Researcher: The target is a GntR C-terminal domain-containing protein from Nocardia.

Target sequence: MSWADFHARTDILHTVLDRAAGGDIARNPADPKLFENLPELNRLFGGPDGVLLALRHRWDNHLTVKLDHALAQGKSARQVYAELAAEQPALRAILDSYDTEHLIHRPQVRALAG

Starting antibody Fv, numbered sequentially along each chain: VH: QVQLQESGPGLVKPSETLSLTCTVSGFGLFLQEWHWVRQAPGKGLEWLGVIDFFGNTFYNTPFTSRLTISVDTSKNQFSLKLSSVTAADTAVYYCARSGLDRGLHWGQGTLVTVSS VL: EIVLTQSPDFQSVTPKEKVTITCRASQSVGTSLHWYQQKPDQSPKLLIKHASTLASGIPSRFSGSGSGTDFTLTINSLEAEDAATYYCQQDGYGPETFGQGTKLEIK

Modelled complex:
């Protein structure tokens, strides 16, 4: 695997998040331009649904880790959710704009998280 | 804040396998890249390799036959195994994270001594 | 593999002086070069990312410049707490590599 191929997945995910943070896409995270001109997206993620699933797993992973920490700090689950949403506003905006729930329950999709 | 903490045996016998775990708190493993770097006593930094959330790896050339880096997303951990160790593998081992900006954010380091 | 060569290997300096450390790459790495400070018995700490961007919480007396093959870390008005070893690192190509380090001592 080349260095560029190693980085290709994280580069796509960061590009999508960066697009959602700025410009016209920030005003409309459901804009299909969010996924345009991303070489290797179909090969690495199987299309936009694979990218959305990966972003959902990022959110879930971060939230779980922050909740585990929150008991030591006396914070509620609601406070932790609000803090993460403020820290990751582009991620939350994409996930608010797309239905990812049906993707989480597919066996193929769970294997990608695993 | 994100914290990285290395753990594992501080003493390993020659020819055995060095095994370390990095526990990540305050930050999920996804969308980040997870590195191992070592520093022999009184020496410079030596990059060992990197893993992503999907388990894809890139290893430094001298280590490709001996090094295995793995990830456990359920425990929010990633691990290093270095086989067939010698005294030359005595070092402080650091885990580190990189994100969009690619700069490394380092754990505390753990000394591993290879000795009989 | 990209070799990073730092200069000098060692420098003993007086407080309040300006210090310049260089890093030369064997091939162009664009701006994919970072600087770290390592104090005795501590982990490295990110100082400068992408050749010139100051990392969060780093004093403004630190600055970085360069692109391609020639890079510079500058410490304006050196403080006693800046006694450390400094490393450059590239991640434009795999494997990632570090310079050999520059040790600064304070007189």
């Amino acid at each position: 695997m080349s260095w560029a191929d190693f980085h290709a997945r994280t580069d796509i995910l960061h590009t999508v998040l960066d697009r959602a943070a700025g410009g016209d896409i920030a005003r409309n995270p459901a804009d299909p331009k969010l996924f345009e001109n991303l070489p290797e997206l179909n090969r690495l993620f199987g299309g936009p649904d694979g990218v959305l699933l990966a972003l959902r797993h990022r959110w879930d992973n971060h939230l779980t880790v922050k909740l585990d920490h929150a008991l030591a700090q006396g914070k509620s689950a609601r406070q932790v959710y609000a803090e993460l949403a403020a820290e990751q506003p582009a991620l939350r905006a994409i996930l608010d704009s797309y239905d990812t729930e049906h993707l989480i329950h597919r066996p193929q999709v769970r294997a990608l998280a695993g | 804040q994100v914290q990285l903490q290395e753990s594992g045996p501080g003493l390993v016998k020659p020819s055995e396998t060095l095994s370390l775990t990095c526990t990540v708190s305050g930050f999920g493993l996804f969308l980040q890249e997870w590195h191992w770097v070592r520093q022999a006593p009184g020496k410079g930094l030596e990059w060992l390799g990197v893993i992503d959330f999907f388990g894809n790896t890139f290893y430094n050339t001298p280590f490709t036959s001996r090094l295995t880096i793995s990830v456990d997303t359920s425990k929010n951990q990633f691990s290093l195994k270095l086989s067939s160790v010698t005294a030359a593998d005595t070092a402080v081992y650091y885990c580190a994270r990189s994100g969009l900006d690619r700069g490394l954010h380092w754990g505390q380091g753990t000394l591993v001594t290879v000795s009989s | 593999e990209i070799v990073l060569t730092q200069s000098p290997d060692f420098q003993s300096v007086t407080p309040k002086e300006k210090v310049t450390i260089t890093c030369r790459a064997s091939q162009s790495v664009g701006t994919s070069l970072h600087w770290y400070q390592q104090k005795p018995d501590q982990s490295p700490k990110l100082l400068i990312k992408h050749a010139s961007t100051l990392a969060s919480g780093i004093p403004s007396r630190f600055s970085g410049s360069g692109s391609g093959t020639d890079f510079t870390l500058t410490i304006n008005s050196l403080e006693a707490e800046d006694a450390a070893t400094y490393y450059c690192q590239q991640d434009g190509y795999g494997p990632e590599t570090f310079g050999q380090g520059t040790k600064l001592e304070i007189k």

Modeller: All the structures and binding outcomes here are computed predictions, and none is a measurement.

Researcher: With H: and L: marking the antibody chains and target residues left unprefixed, what does H:F27H/H:N56E do?

Modeller: The calculation disfavors it, so the start remains the working design. There, H:F27 in CDR-H1 rests against H62, and H:N56 in CDR-H2 against M1 and F6. The variant has no reliable pose, so contacts cannot explain the result.

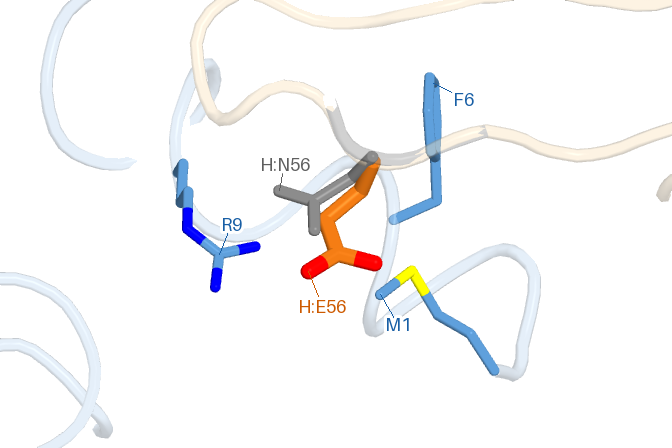
H:N56E laid onto the earlier pose near M1, F6 and R9, with the old side chain gray, the new one orange and target residues blue. The close-ups each come from a single predicted structure, whose polar contacts are dashed; the text follows the consensus of the predictions, so the two can differ.

Researcher: What about H:E33K/L:G94P?

Modeller: It is strongly favored and becomes the working design. In CDR-H1, H:E33 touches F6 and hydrogen-bonds to H7 and T10. Lysine keeps the F6 contact and the T10 bond, and trades the H7 bond for one to the F6 backbone. In CDR-L3, glycine only grazes W3, whereas proline packs against it, plausibly because its ring offers the indole a nonpolar surface. The pose also shifts, and neither swap can take the credit alone.

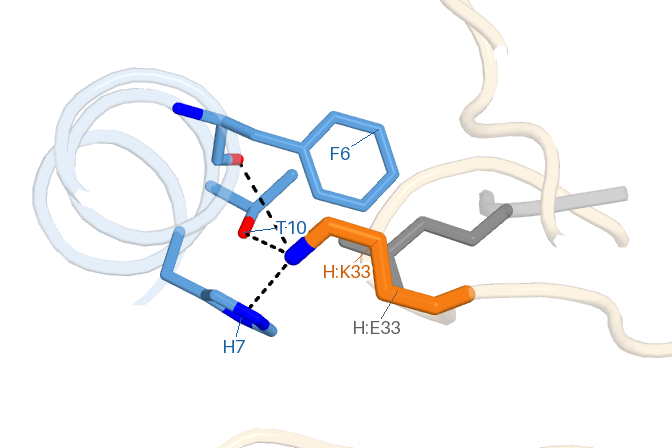
H:E33K with target residues F6, H7 and T10.

Researcher: How does H:F53D/H:F58P fare on that background?

Modeller: The calculation strongly disfavors it. Both swaps remove CDR-H2 rings: H:F53 lies against H57 and R58, and H:F58 against W3 and F6. Losing that surface may be costly, and proline could distort the backbone, but the new pose is too uncertain to tell.

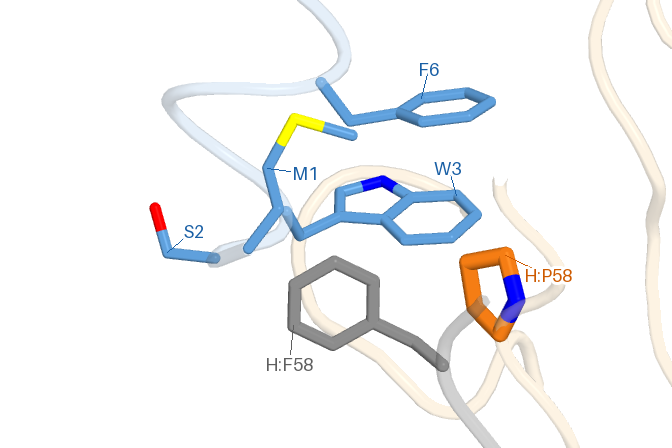
H:F58P with target residues M1, S2, W3 and F6.

Researcher: And H:F27E/H:K33H?

Modeller: This pair is favored, and it joins L:G94P in the working design. H:F27 only brushes R58 and Q88, while glutamate settles against H62. Histidine at H:33 gives up the lysine's hydrogen bonds and packs against F6 and T10. As the pose shifts, H:L29 regains a backbone hydrogen bond to N61, and H:F30 leaves L55 for A54 and H57. The gain may reflect a better seating of CDR-H1 as a whole.

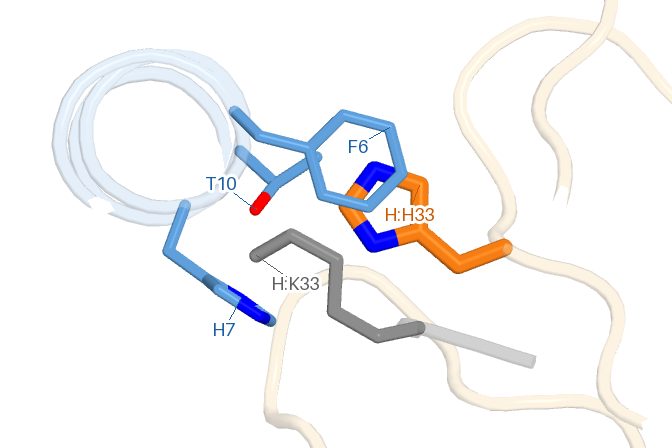
H:K33H with target residues F6, H7 and T10.

Researcher: What happens with H:N56R/H:L100I?

Modeller: It is disfavored relative to the new working design. Arginine keeps the M1 and F6 contacts and hydrogen-bonds to the G114 backbone, but brings a positive charge close to R9. In CDR-H3, H:L100 lies along T10, L13 and H14, whereas isoleucine meets D11 and H14. Charge repulsion and the lost nonpolar contact with L13 could both contribute, as could a shift that takes CDR-H1 contacts away from H62.

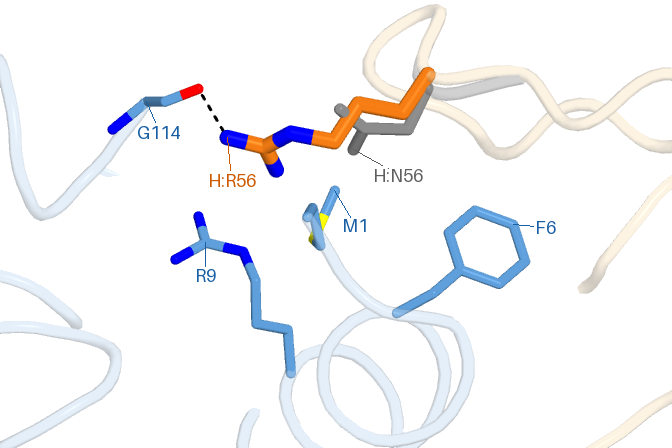
H:N56R near M1, F6, R9 and G114, with the old binder laid onto the new pose.

Researcher: Where does H:F30M/H:N56F land?

Modeller: It is heavily disfavored. H:F30 in CDR-H1 nestles among A54, H57, R58 and N61 on a target helix. In a shifted pose, methionine reaches L13, L55 and R58 instead. Phenylalanine at H:56 has the same partners as asparagine, M1 and F6. A flexible chain may be a poor substitute for the ring at H:30, though the two effects are not separated.

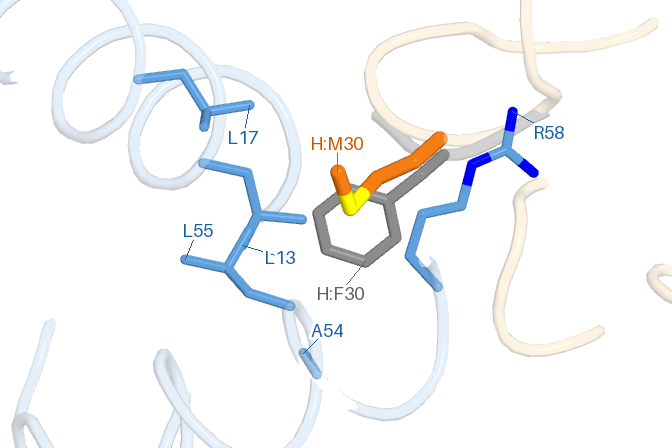
H:F30M near L13, L17, A54, L55 and R58, with the old binder laid onto the new pose.

Researcher: What comes of H:F30D/H:F58M?

Modeller: The calculation strongly disfavors this design too. Aspartate touches only H62, giving up all four partners of H:F30 and its backbone hydrogen bond to N61. Methionine at H:58 retains W3 and F6 but loses S2. A short, charged side chain probably cannot cover the helix face as phenylalanine does.

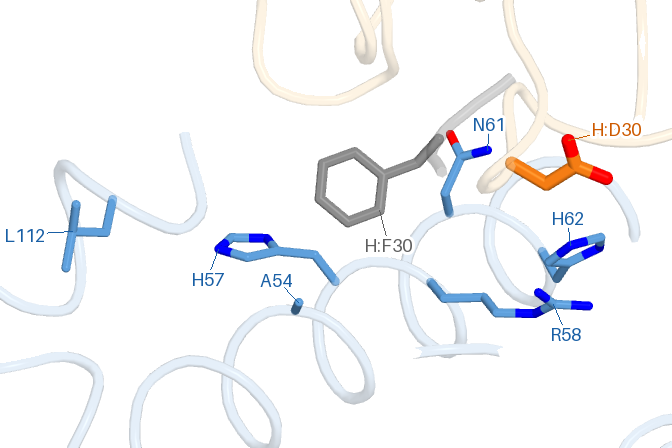
H:F30D with target residues A54, H57, R58, N61 and H62.

Researcher: How about H:L31I/H:D101N?

Modeller: That design is disfavored. H:L31 in CDR-H1 spans L13 and R58; isoleucine keeps L13 and makes a backbone hydrogen bond to H14, but lets go of R58. H:D101 in CDR-H3 touches H14, while asparagine finds no stable partner. The pose moves and the backbone bonds from H:G26 to H62 and H:L29 to N61 disappear, suggesting that even conservative swaps can unsettle these loops.

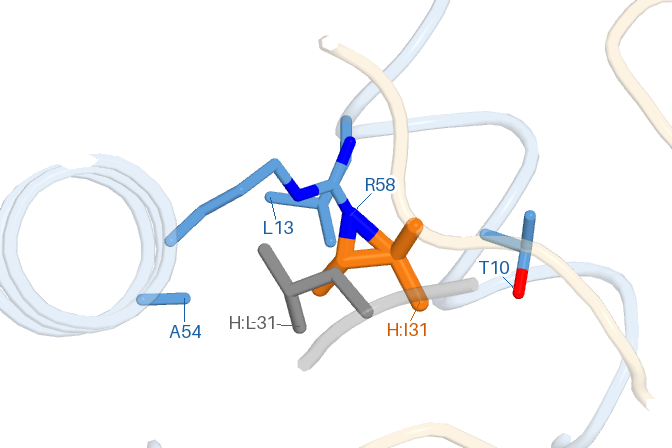
H:L31I with target residues T10, L13, A54 and R58.

Researcher: What is predicted for H:L100F/H:R102Q?

Modeller: It is strongly disfavored. H:R102 in CDR-H3 lies against H7 and forms a salt bridge with D11, whereas neutral glutamine has no such bridge and hardly reaches H7. Phenylalanine at H:100 contacts D11 and H14, leaving T10 and L13. Losing the charge pair and the leucine's fit together may account for the size of the drop.

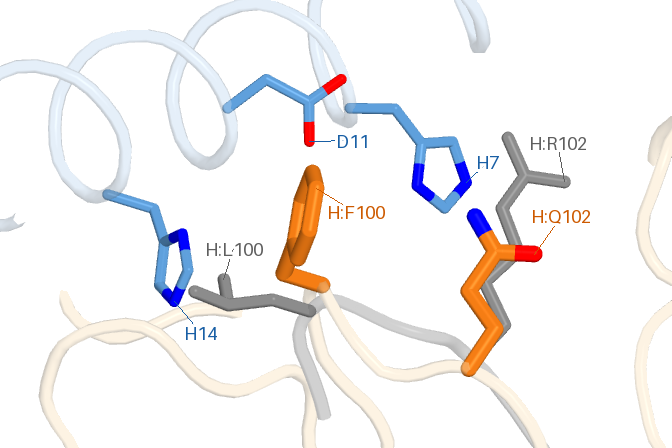
H:L100F/H:R102Q near H7, D11 and H14, with the old binder laid onto the new pose.

Researcher: And H:F30V/L:E96M?

Modeller: The calculation disfavors it. Valine loses A54 but keeps H57, R58 and N61, with backbone hydrogen bonds to the last two. In CDR-L3, methionine rests against W3, as the glutamate does. Elsewhere, the salt bridge from H:R102 to D11 is lost, so the cost may lie partly away from the swapped positions.

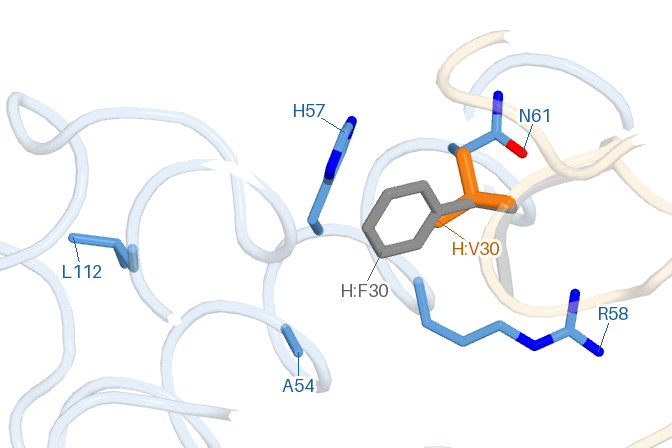
H:F30V with target residues A54, H57, R58, N61 and L112.

Researcher: What does H:G28S/H:F30Q give?

Modeller: A strongly disfavored design. Glycine and serine at H:28 both only skim the target near H62. Glutamine at H:30 retains just R58, and the backbone hydrogen bonds from H:29 and H:30 to N61 both go. That fits a need for nonpolar packing at H:30, although replacing glycine could also restrict the loop.

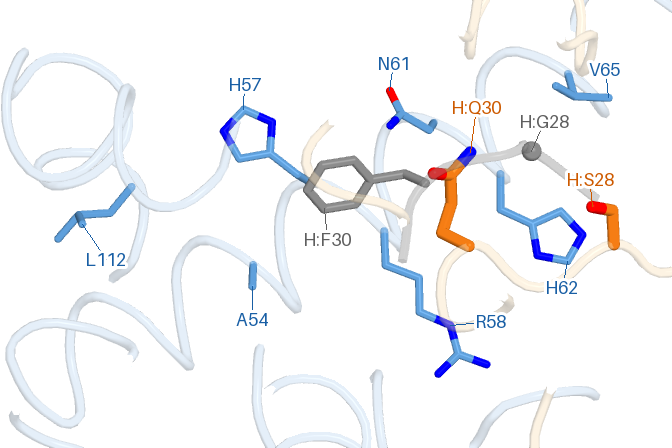
H:G28S/H:F30Q with target residues A54, H57, R58, N61, H62 and V65.

Researcher: How does H:E27F/H:H33F compare?

Modeller: It is disfavored by a wide margin. Phenylalanine at H:27 still touches H62, and the one at H:33 keeps F6 and T10 while adding H7. H:D101 loses H14, but the contacts do not explain so large a change.

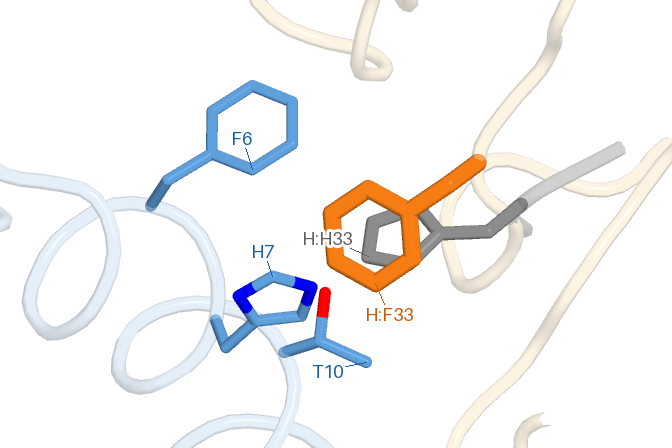
H:H33F with target residues F6, H7 and T10.

Researcher: What about H:F54V/H:N56Q?

Modeller: This CDR-H2 pair is disfavored. H:F54 covers L112 and A113 near the end of the target sequence, and the smaller valine reaches only L112. Glutamine at H:56 holds on to M1 but not F6. Each swap sheds a partner, and gains elsewhere, such as H:V50 meeting W3, apparently do not compensate.

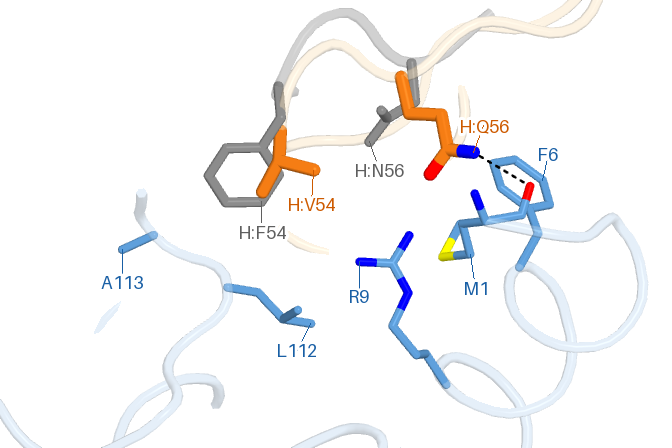
H:F54V/H:N56Q with target residues M1, F6, R9, L112 and A113.

Researcher: How does the calculation treat H:F54E/H:L100I?

Modeller: It disfavors the pair. Glutamate exchanges the packing against L112 and A113 for a salt bridge with R9. Isoleucine keeps only H14, and the pose shifts. Both designs with isoleucine at H:100 lose its T10 and L13 contacts, so a side chain that branches near the backbone may fit this helix less well than leucine.

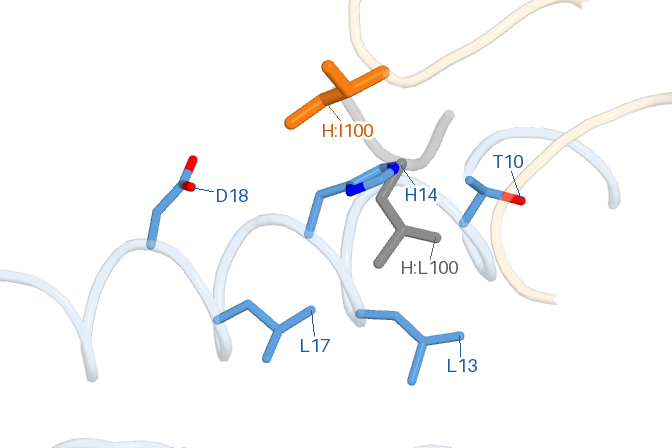
H:L100I with target residues T10, L13, H14, L17 and D18.

Researcher: And H:F58Y/H:R102Y?

Modeller: It is disfavored as well. Tyrosine at H:58 keeps W3 but loses S2 and F6. At H:102, tyrosine lies along H7, T10 and D11 and hydrogen-bonds to H7 and D11, in place of the salt bridge. L:G92 also loses its backbone hydrogen bond to W3. The new contacts seem not to repay these losses.

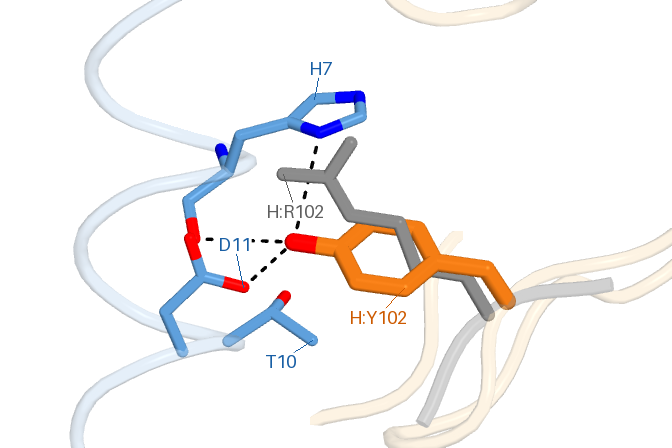
H:R102Y with target residues H7, T10 and D11.

Researcher: What follows from H:H33G/H:R102K?

Modeller: The design is disfavored by the calculation. Glycine removes the ring that sits against F6 and T10, leaving only a faint touch on F6. Lysine preserves the D11 salt bridge and contacts T10 instead of H7. H:V50 and H:N56 also lose F6, so poorer packing around that target ring is a likely contributor.

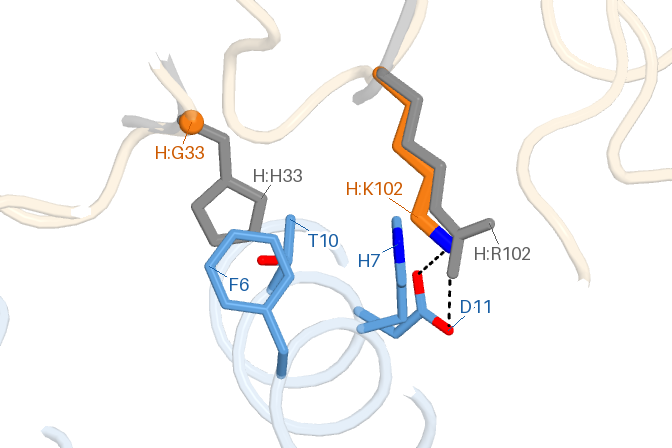
H:H33G/H:R102K with target residues F6, H7, T10 and D11.

Researcher: How does H:H33M/H:N56L do?

Modeller: It is strongly disfavored. Methionine keeps F6 but loses T10, and leucine keeps M1 but loses F6. The contact between H:V50 and F6 goes too, along with the salt bridge from H:R102 to D11. Nonpolar side chains alone appear insufficient for this partly polar patch.

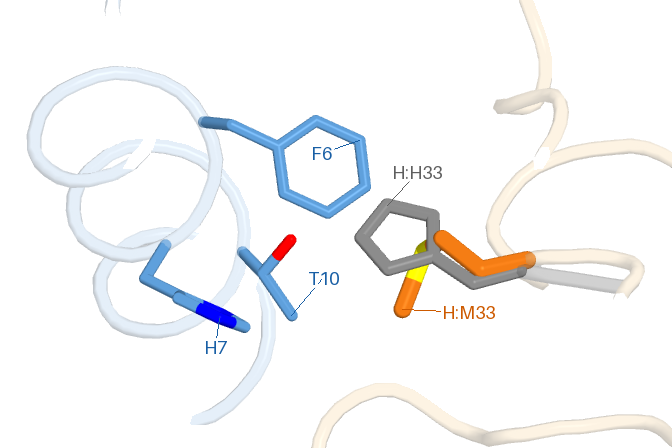
H:H33M with target residues F6, H7 and T10.

Researcher: Which design stands highest overall?

Modeller: The working design, which carries H:F27E/H:E33H/L:G94P relative to the start. The calculation strongly favors it over the start, and its interface is predicted with confidence.

Its sequence is: VH: QVQLQESGPGLVKPSETLSLTCTVSGEGLFLQHWHWVRQAPGKGLEWLGVIDFFGNTFYNTPFTSRLTISVDTSKNQFSLKLSSVTAADTAVYYCARSGLDRGLHWGQGTLVTVSS VL: EIVLTQSPDFQSVTPKEKVTITCRASQSVGTSLHWYQQKPDQSPKLLIKHASTLASGIPSRFSGSGSGTDFTLTINSLEAEDAATYYCQQDGYPPETFGQGTKLEIK

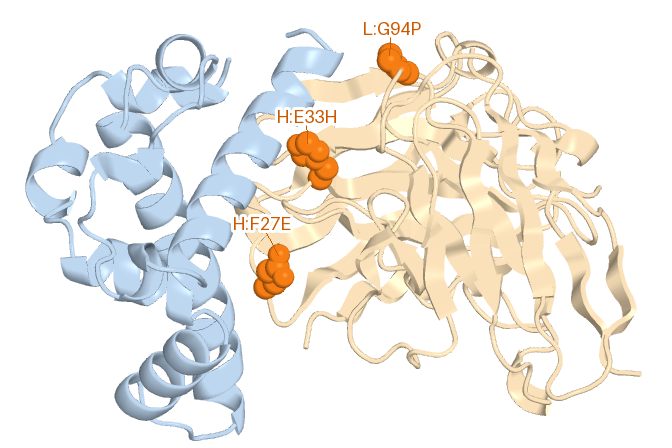
The whole final complex, with the target pale blue, the binder pale orange and the side chains that differ from the start as orange spheres.

Researcher: What does this target want from a binder?

Modeller: The swaps come in pairs, so preferences at single positions are inferences. Around target W3 and F6, the predictions favor close packing by rings: proline at L:94 and phenylalanine at H:58, supported by H:W47, H:V50 and the small, polar H:N56. At H:33, histidine's compact polar ring against F6 and T10 does best, in combination with glutamate at H:27 beside H62.

Further along the target's first helix, they favor leucine at H:100 against T10, L13 and H14, and arginine at H:102 to reach both H7 and D11. H:L31 links L13 to R58. Phenylalanine is preferred at H:30, covering A54, H57, R58 and N61, and at H:54, covering L112 and A113.

The predictions argue against smaller, polar or flexible replacements for those phenylalanines, a positive charge at H:56 near R9, and giving up the D11 salt bridge. Added hydrophobicity is no sure gain either, since the designs with phenylalanine or methionine at H:33, or phenylalanine or leucine at H:56, are all strongly disfavored.